A minibinder against NuoE: side chains at a mixed interface

A tryptophan, with its broad ring and single hydrogen-bond donor, was the most distinctive residue of the chosen site on NuoE, a subunit of bacterial NADH-quinone oxidoreductase. It belonged to a largely nonpolar helical patch, adjoined by loops and more polar strands. Structures and outcomes here were all computed, so rankings reflect predicted interfaces and not measured affinities.

Target sequence: MAVQFSDATYQRFEETLSHYPTKQAALLPTFWLAQQEFGYLSLEVMEYIAQLLELSPAYVASVASFYTMLYRKPMGRFHLQVCTNLSCRLRGSDRIVDCVQDKLGIGLGQTTADQVFSLSEVECLGSCGTAPVVQVNDDYHENLTPDRVGHLLDGLAEKA

Starting binder sequence: SIYEDVIYFLKTSPMPPRPLYRMAMQLLHYLRRSGYDSEEGRELIEELEEIIDELKERERKERQ

Predicted complex (target, then binder):
Amino acid sequence: MAVQFSDATYQRFEETLSHYPTKQAALLPTFWLAQQEFGYLSLEVMEYIAQLLELSPAYVASVASFYTMLYRKPMGRFHLQVCTNLSCRLRGSDRIVDCVQDKLGIGLGQTTADQVFSLSEVECLGSCGTAPVVQVNDDYHENLTPDRVGHLLDGLAEKA
Amino acid sequence: SIYEDVIYFLKTSPMPPRPLYRMAMQLLHYLRRSGYDSEEGRELIEELEEIIDELKERERKERQ
């Protein structure tokens, strides 16, 4: 299936490209535009980006695989990312993960059957000072308790 | 280099500071773990640490 940016996104891409010294330097911002528009960086999307920036598809794929904020597989409508490094665990992130798993009936790396929720464990969300923190898509939910995360999930399910 | 491209992005991107901070921290952790012990590696780490401090300050100001 052929993939292309919408006209609006392509205009944003051209504007973005004008601020970078080379096409290669624009790779990260181009990934962000593509993930916002397509939901994740499929092989077809990465090949399209490689074409736009005149880079090898292998180089594009290697950069995409490094950053955990770049998705390489489809995610549920709400992707929950929980930081479980040591400092986050000391603030109770393990209990948050347990609560989400129990409430949604899925494990880490899984998606609910209705495709509404995905759950991932990550080493760093950049918000360890406000742990427990869950990133829902682009939104951070900080200083969570099991009760608060339960209410968060209920609210998200109503929007689905 | 790829590292210079990432640093340029972190310094010039109009994105909010949190996703930029997350990316910078991921790269910093990688460089420290890899034992990247060249002069170039030390300069990258120092530059990343400065960027991270600036991003923390931007995030704090946005909370006010």
């Amino acid at each position: 299936m052929a993939v292309q940016f919408s006209d609006a996104t392509y205009q944003r891409f051209e504007e973005t490209l004008s601020h970078y010294p080379t096409k290669q330097a624009a790779l990260l911002p181009t990934f962000w535009l593509a993930q916002q528009e397509f939901g994740y960086l499929s092989l077809e999307v990465m090949e399209y980006i490689a074409q736009l920036l005149e880079l090898s598809p292998a180089y594009v794929a290697s950069v995409a695989s490094f950053y955990t904020m770049l998705y390489r597989k489809p995610m549920g409508r709400f992707h929950l990312q929980v930081c479980t490094n040591l400092s986050c665990r000391l603030r109770g992130s393990d209990r948050i993960v347990d609560c989400v798993q129990d409430k949604l009936g899925i494990g880490l790396g899984q998606t609910t059957a209705d495709q509404v929720f995905s759950l991932s464990e990550v080493e760093c969300l950049g918000s360890c000072g406000t742990a427990p923190v869950v990133q829902v898509n682009d939104d951070y939910h900080e200083n969570l308790t099991p009760d608060r995360v339960g209410h968060l999930l209920d609210g998200l399910a109503e929007k689905a | 280099s790829i590292y210079e491209d990432v640093i340029y992005f972190l310094k010039t991107s109009p994105m909010p500071p949190r996703p930029l901070y997350r990316m910078a921290m991921q790269l910093l952790h990688y460089l420290r773990r890899s034992g990247y012990d060249s002069e170039e590696g030390r300069e990258l780490i120092e530059e990343l640490e400065e960027i991270i401090d600036e991003l923390k300050e931007r995030e704090r100001k946005e909370r006010q």

The binder had 64 residues in three helices. Its first helix lay along the target's His19 to Pro29, a loop met the target's Trp32, and its second helix spanned target residues from Phe66 to Glu142. Each candidate was made from, and compared with, the best design so far, called the template.

1. The first candidate carried threonine in place of Val6, a first-helix residue that rested against the target's Leu28. It ranked higher and became the template. Thr6 kept that contact and also touched and hydrogen-bonded to the target's Tyr67, while the binder's Thr12 and Leu27 gained contacts with the target's Tyr20 and Phe66, respectively. Threonine probably suited the position by adding a hydroxyl within valine's compact shape.

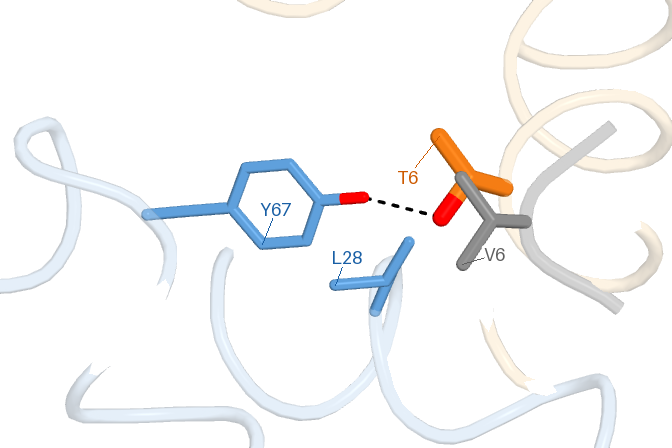
Threonine (orange) in place of Val6 (gray), with the target's Leu28 and Tyr67 in blue. These views use one predicted model apiece and draw its polar contacts as dashes; a bond that most other predictions lack is treated as absent in the text.

2. Tyrosine in place of Phe9 was paired with histidine in place of Tyr21. Phe9, in the first helix, lay against the target's Leu28 and Pro29; Tyr21, in the second, touched the target's Gly126 and bonded to its backbone. The ranking was essentially unchanged, and the template stayed. Tyr9 added a hydrogen bond to the target's Trp32, but His21 and the binder's Thr12 made neither of the earlier bonds, so gains and losses may have cancelled.

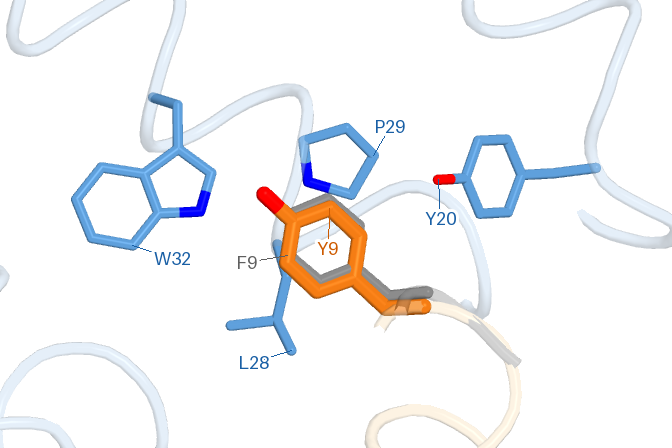
Tyrosine in place of Phe9, with the target's Tyr20, Leu28, Pro29 and Trp32.

3. Two second-helix substitutions came together: tyrosine in place of Arg18 and glutamate in place of Tyr30. Arg18 had bonded to the target's Ser127, leaned on Tyr140 and formed a salt bridge with Glu142; Tyr30 had touched the target's Phe66. This candidate ranked lower. Tyr18 met the target's Gln135 and Tyr140 without either polar link, and Glu30 still reached Phe66. Losing the charge pair was a plausible cause, although the two effects could not be separated.

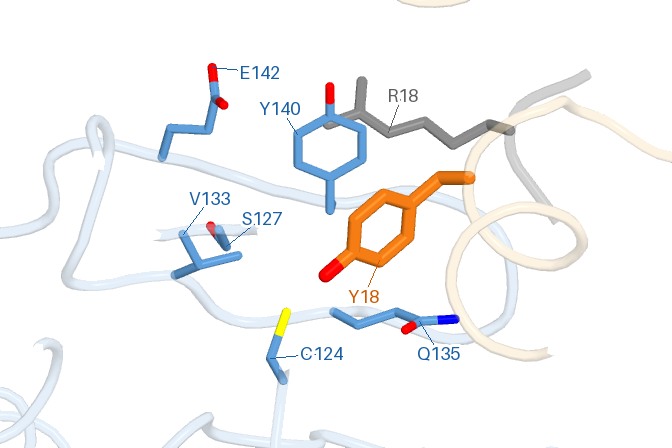
Tyrosine in place of Arg18, with target residues including Ser127, Gln135, Tyr140 and Glu142.

4. Tyrosine in place of Arg18 was next combined with lysine in place of Asp5, a first-helix residue that hydrogen-bonded to the target's Gln24 and touched Ala25. The pair ranked far lower. No reliable bound arrangement emerged, leaving no new contacts to interpret. Altering the charges at two separate polar attachments may have been too disruptive.

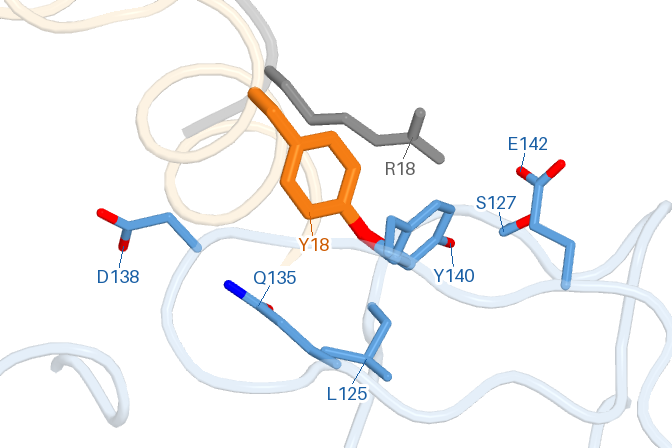
Tyrosine in place of Arg18, with target residues including Ser127, Asp138, Tyr140 and Glu142.

5. Phenylalanine in place of Tyr21 removed only the hydroxyl from the side chain that bonded to the backbone of the target's Gly126. The candidate ranked level with the template and was not kept. Phe21 still lay against the glycine, which suggested that the tyrosine's hydrogen bond had contributed little.

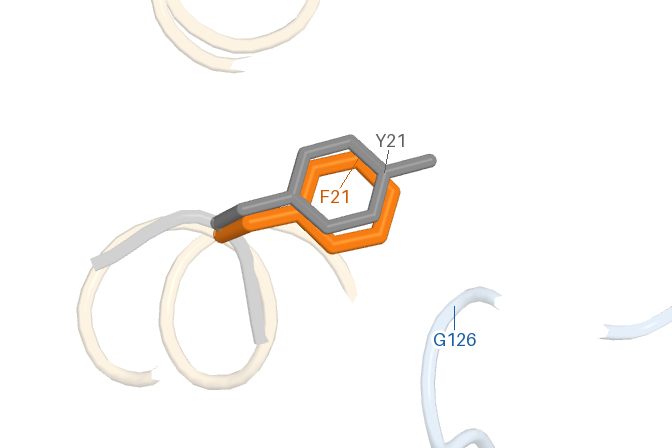
Phenylalanine in place of Tyr21, beside the target's Gly126.

6. Serine in place of Asp5 put a shorter, neutral side chain where the carboxylate had engaged the target's Gln24 and Ala25. A lower ranking followed. Ser5 only grazed the target's Gln24, Ala25 and Leu28, apparently lacking the reach to sustain the hydrogen bond.

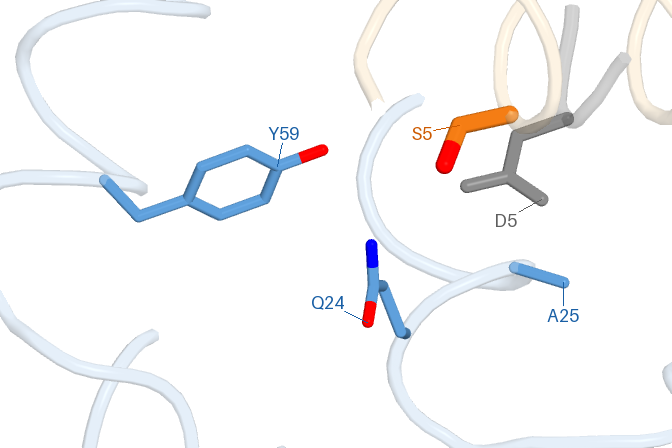
Serine in place of Asp5, with the target's Gln24, Ala25 and Tyr59.

7. This candidate had phenylalanine in place of Thr6 and tryptophan in place of Leu27. Thr6 had met the target's Leu28 and bonded to Tyr67, while Leu27, in the second helix, had touched the target's Phe66. It ranked far lower. Phe6 retained both neighbors without the bond, Trp27 touched Phe66 and bonded to Tyr67, and the binder's Ile2 left the target's Val63. Two large rings may have crowded the patch, though neither could be blamed individually.

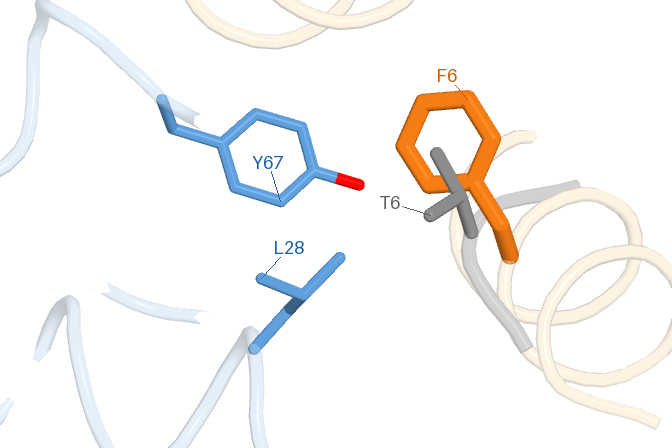
Phenylalanine in place of Thr6, with the target's Leu28 and Tyr67.

8. Lysine in place of Arg33 preserved the positive charge of a second-helix residue that formed a salt bridge with the target's Glu123. The ranking hardly moved, and arginine stayed. Lys33 found no lasting partner on the target, so this bridge appeared dispensable, perhaps because water competes well for exposed charges.

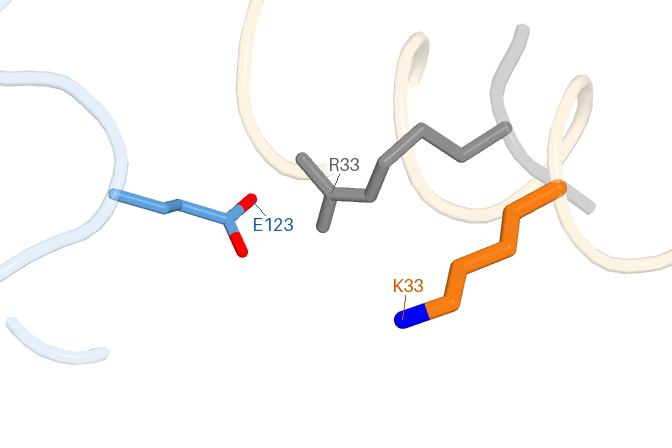
Lysine in place of Arg33, near the target's Glu123.

9. Glutamate in place of Pro19, early in the second helix, accompanied phenylalanine in place of Leu27. The old residues had touched the target's Met69 and Phe66, respectively. The result ranked far below the template. Glu19 bonded to the target's Gln135 but sat near the negatively charged Asp138, and Phe27 scarcely met Phe66. Charge repulsion, the loss of proline's rigidity or a poorly fitting ring could each have contributed.

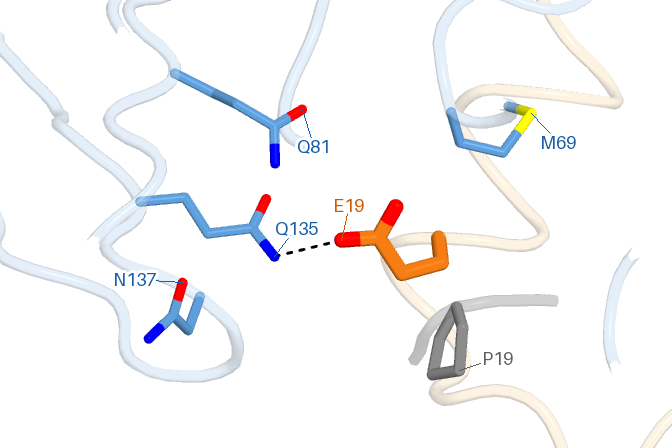
Glutamate in place of Pro19, with the target's Met69, Gln81, Gln135 and Asn137.

10. Histidine in place of Met25 and serine in place of Gln26 altered the middle of the second helix. Met25 had touched the target's Gly126; Gln26 had lain against the target's Tyr67 and bonded to Thr68 and the backbone of Phe66. The candidate ranked about the same and was set aside. Yet His25 made no persistent contact, and Ser26 merely brushed the target's Tyr67 and Met69. The contacts did not explain this tolerance.

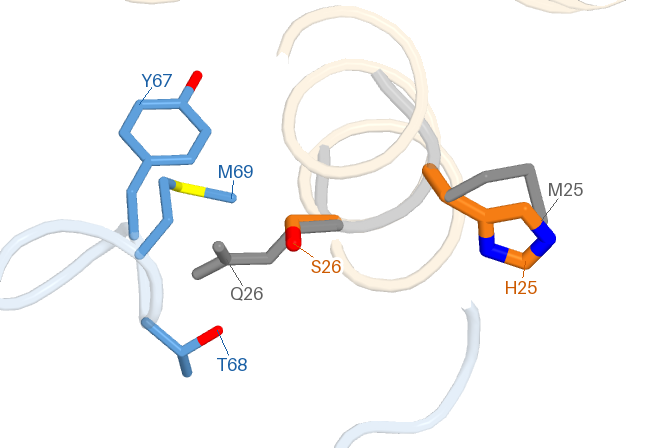
Serine in place of Gln26 and histidine in place of Met25, with the old binder laid onto the new pose near the target's Tyr67, Thr68 and Met69.

11. Glutamate was tried in place of Tyr8, a first-helix residue that rested on the target's Tyr20 and Pro21 and bonded to the backbone of His19. It ranked lower. Glu8 kept only the contact with Tyr20. Tyrosine probably fitted this loop because it offered both a flat surface for the proline and a hydrogen-bond donor, which a carboxylate lacks.

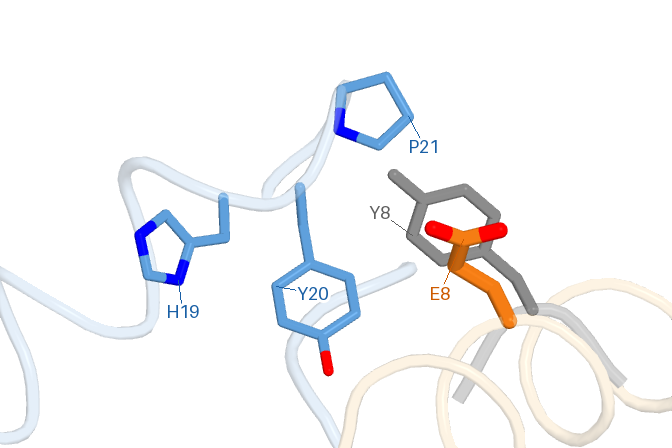
Glutamate in place of Tyr8, with the target's His19, Tyr20 and Pro21.

12. Asparagine in place of Asp5 exchanged the carboxylate bonded to the target's Gln24 for an amide of similar size. The template ranked higher than this candidate. Asn5 touched the target's Ala25 but lost the hydrogen bond. Taken with the serine result, this suggested that length alone was insufficient and that the carboxylate was the better acceptor here.

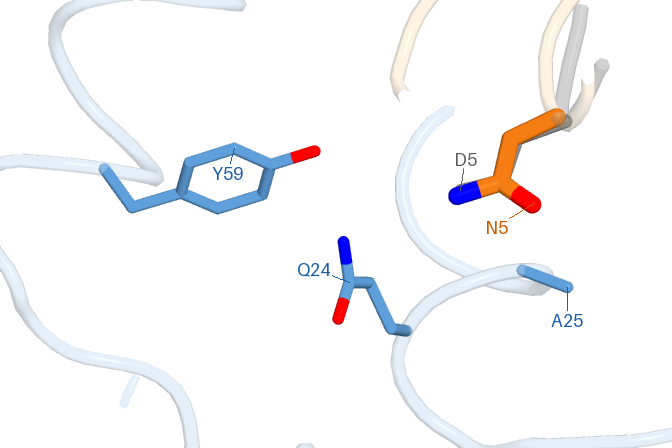
Asparagine in place of Asp5, with the target's Gln24, Ala25 and Tyr59.

13. Alanine in place of Ser13 changed a residue in the binder's loop that only skimmed the target's Tyr20. The ranking held steady, and serine was retained. Ala13 was just as marginal a neighbor, consistent with a hydroxyl that had done little at the interface.

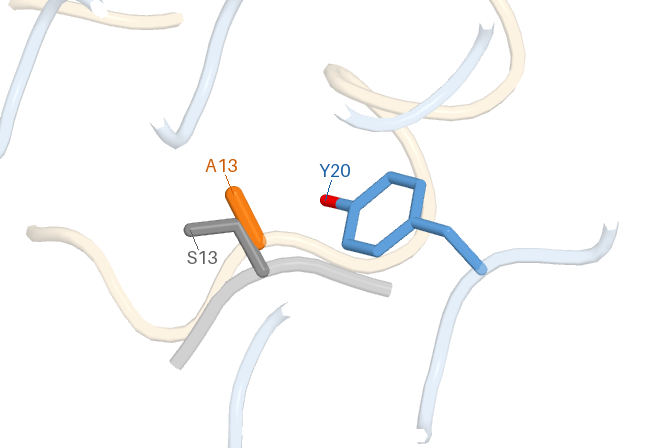
Alanine in place of Ser13, near the target's Tyr20.

14. Threonine in place of Arg18 shortened the side chain that had reached the target's Ser127, Tyr140 and Glu142. This single substitution ranked lower. Thr18 touched only Tyr140, and the binder's Glu59 now lay near the like-charged Glu142. The binder's Arg22 also lost its contacts with the target's Thr68 and Met69. Arginine's length and charge therefore seemed to support the surrounding network as well as its own links.

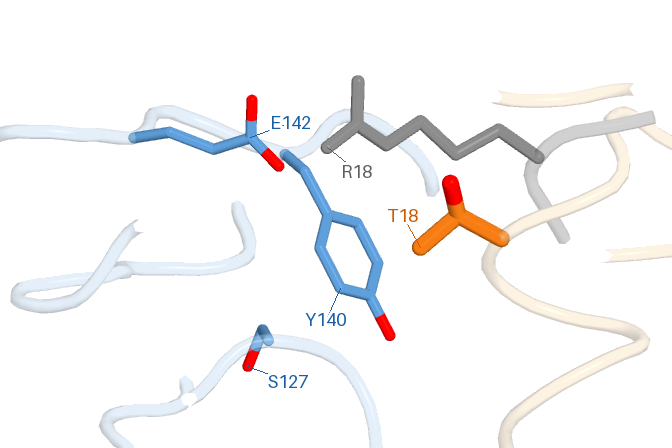
Threonine in place of Arg18, with the target's Ser127, Tyr140 and Glu142.

15. Glutamine was introduced in place of Met15, a loop residue that lay against the target's Trp32. The candidate ranked higher and took over as the template. Gln15 preserved the contact and added a hydrogen bond to the tryptophan. Being about as long as methionine, it could probably cover the ring while offering an acceptor to the indole NH.

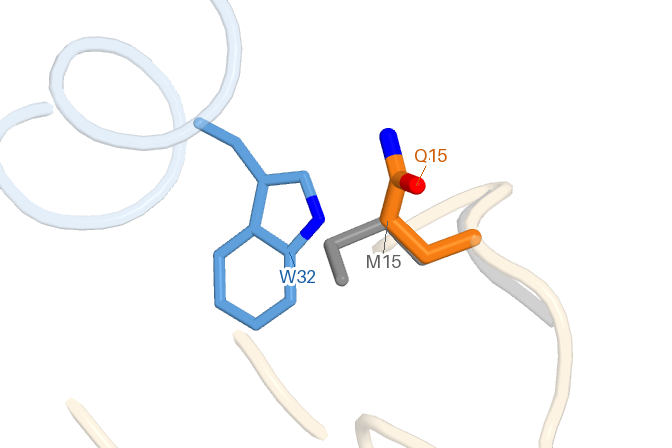
Glutamine in place of Met15, beside the target's Trp32.

16. Methionine in place of Ile2 came with arginine in place of Tyr21. In this template, Ile2 of the first helix touched the target's Val63, and Tyr21 simply rested on the target's Gly126. The pair ranked higher, and both substitutions were carried forward. Met2 reached the target's Phe66 as well as Val63, while Arg21 bonded to the backbone of Gly126. Wider nonpolar coverage or the new donor may have helped; neither was tested alone.

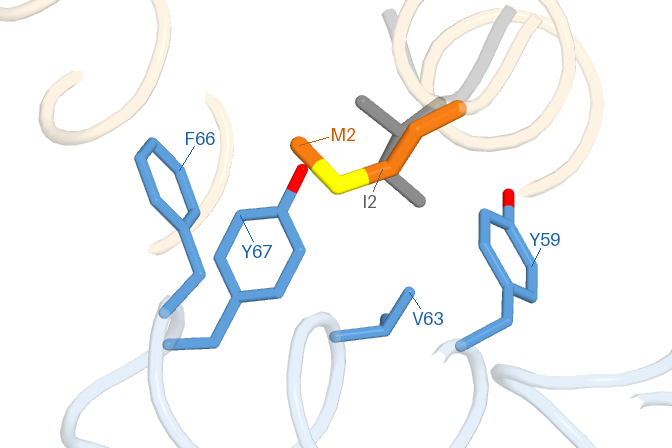
Methionine in place of Ile2, with the target's Tyr59, Val63, Phe66 and Tyr67.

17. Leucine in place of Met25 and asparagine in place of His29 changed two second-helix residues that both touched the target's Cys124. There was no clear difference in rank, so the template stood. Both new side chains made only glancing contact around the cysteine, implying that close packing there mattered little.

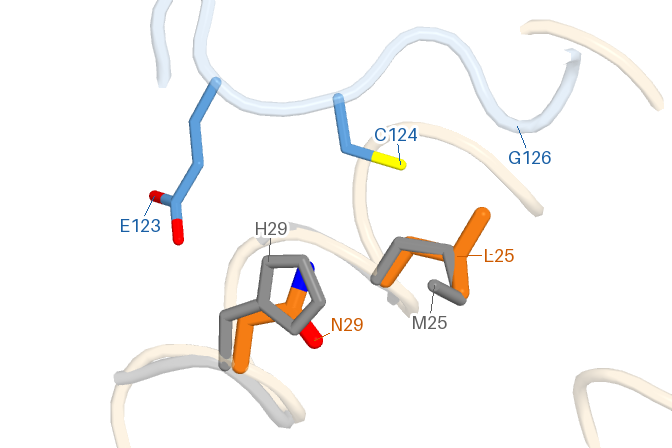
Leucine in place of Met25 and asparagine in place of His29, with the target's Glu123, Cys124 and Gly126.

18. Proline in place of Arg18 put a small, rigid ring where arginine had engaged the target's Ser127, Tyr140 and Glu142. The candidate ranked lower. Like tyrosine and threonine before it, Pro18 touched Tyr140 but supplied neither the hydrogen bond nor the salt bridge, again pointing to arginine's charged tip as the likely missing element.

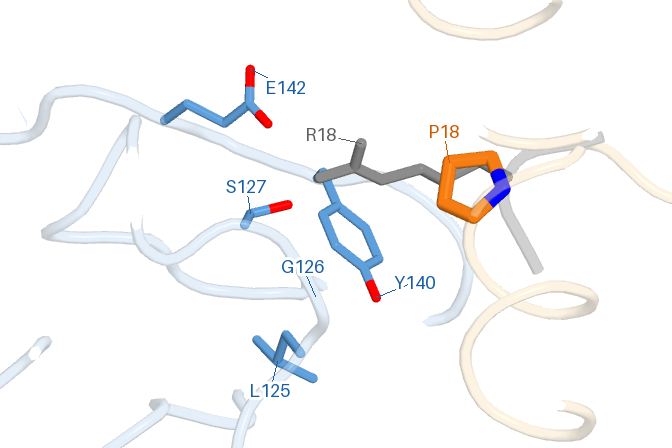
Proline in place of Arg18, with target residues including Ser127, Tyr140 and Glu142.

The best design overall was candidate 16, which carried Met2, Thr6, Gln15 and Arg21. It ranked far higher than the starting binder, and its interface was predicted with confidence.

Final binder sequence: SMYEDTIYFLKTSPQPPRPLRRMAMQLLHYLRRSGYDSEEGRELIEELEEIIDELKERERKERQ

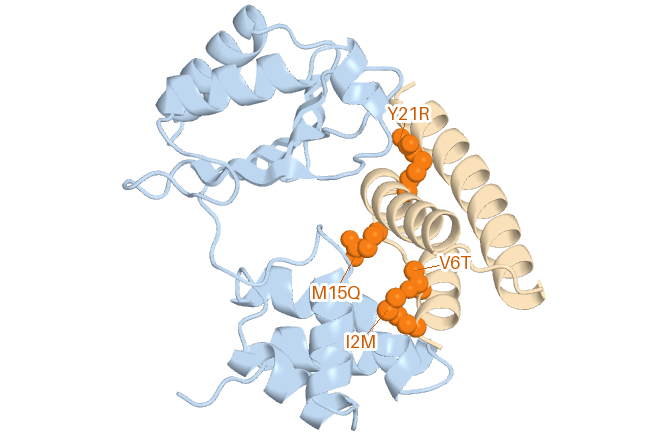
The final complex, with the target in pale blue, the binder in pale orange and the side chains that differ from the start as orange spheres.

The predictions favored three original binder residues over every replacement tried: the carboxylate of Asp5 for the target's Gln24, the ring and hydroxyl of Tyr8 for the target's His19 to Pro21, and the long, positive Arg18 for the target's Ser127, Tyr140 and Glu142. The binder's Arg22 and Met23 also made extensive contacts but were never varied.

Around the target's aromatic residues, the predictions favored side chains that kept their packing and added a hydrogen bond without added bulk: Thr6 for the target's Tyr67 and Gln15 for its Trp32. A flexible, nonpolar Met2 and a hydrogen-bond-donating Arg21 were favored as a pair. Binder positions 13, 25, 26, 29 and 33 tolerated the changes tried, even where contacts disappeared.

The substitutions to avoid, by the same predictions, were those that removed the charge at binder position 5 or 18, or exchanged the ring at position 8 for an acid. Large rings at positions 6 and 27, and an acid at position 19 near the target's Asp138, were also suspect, although each appeared only in paired substitutions.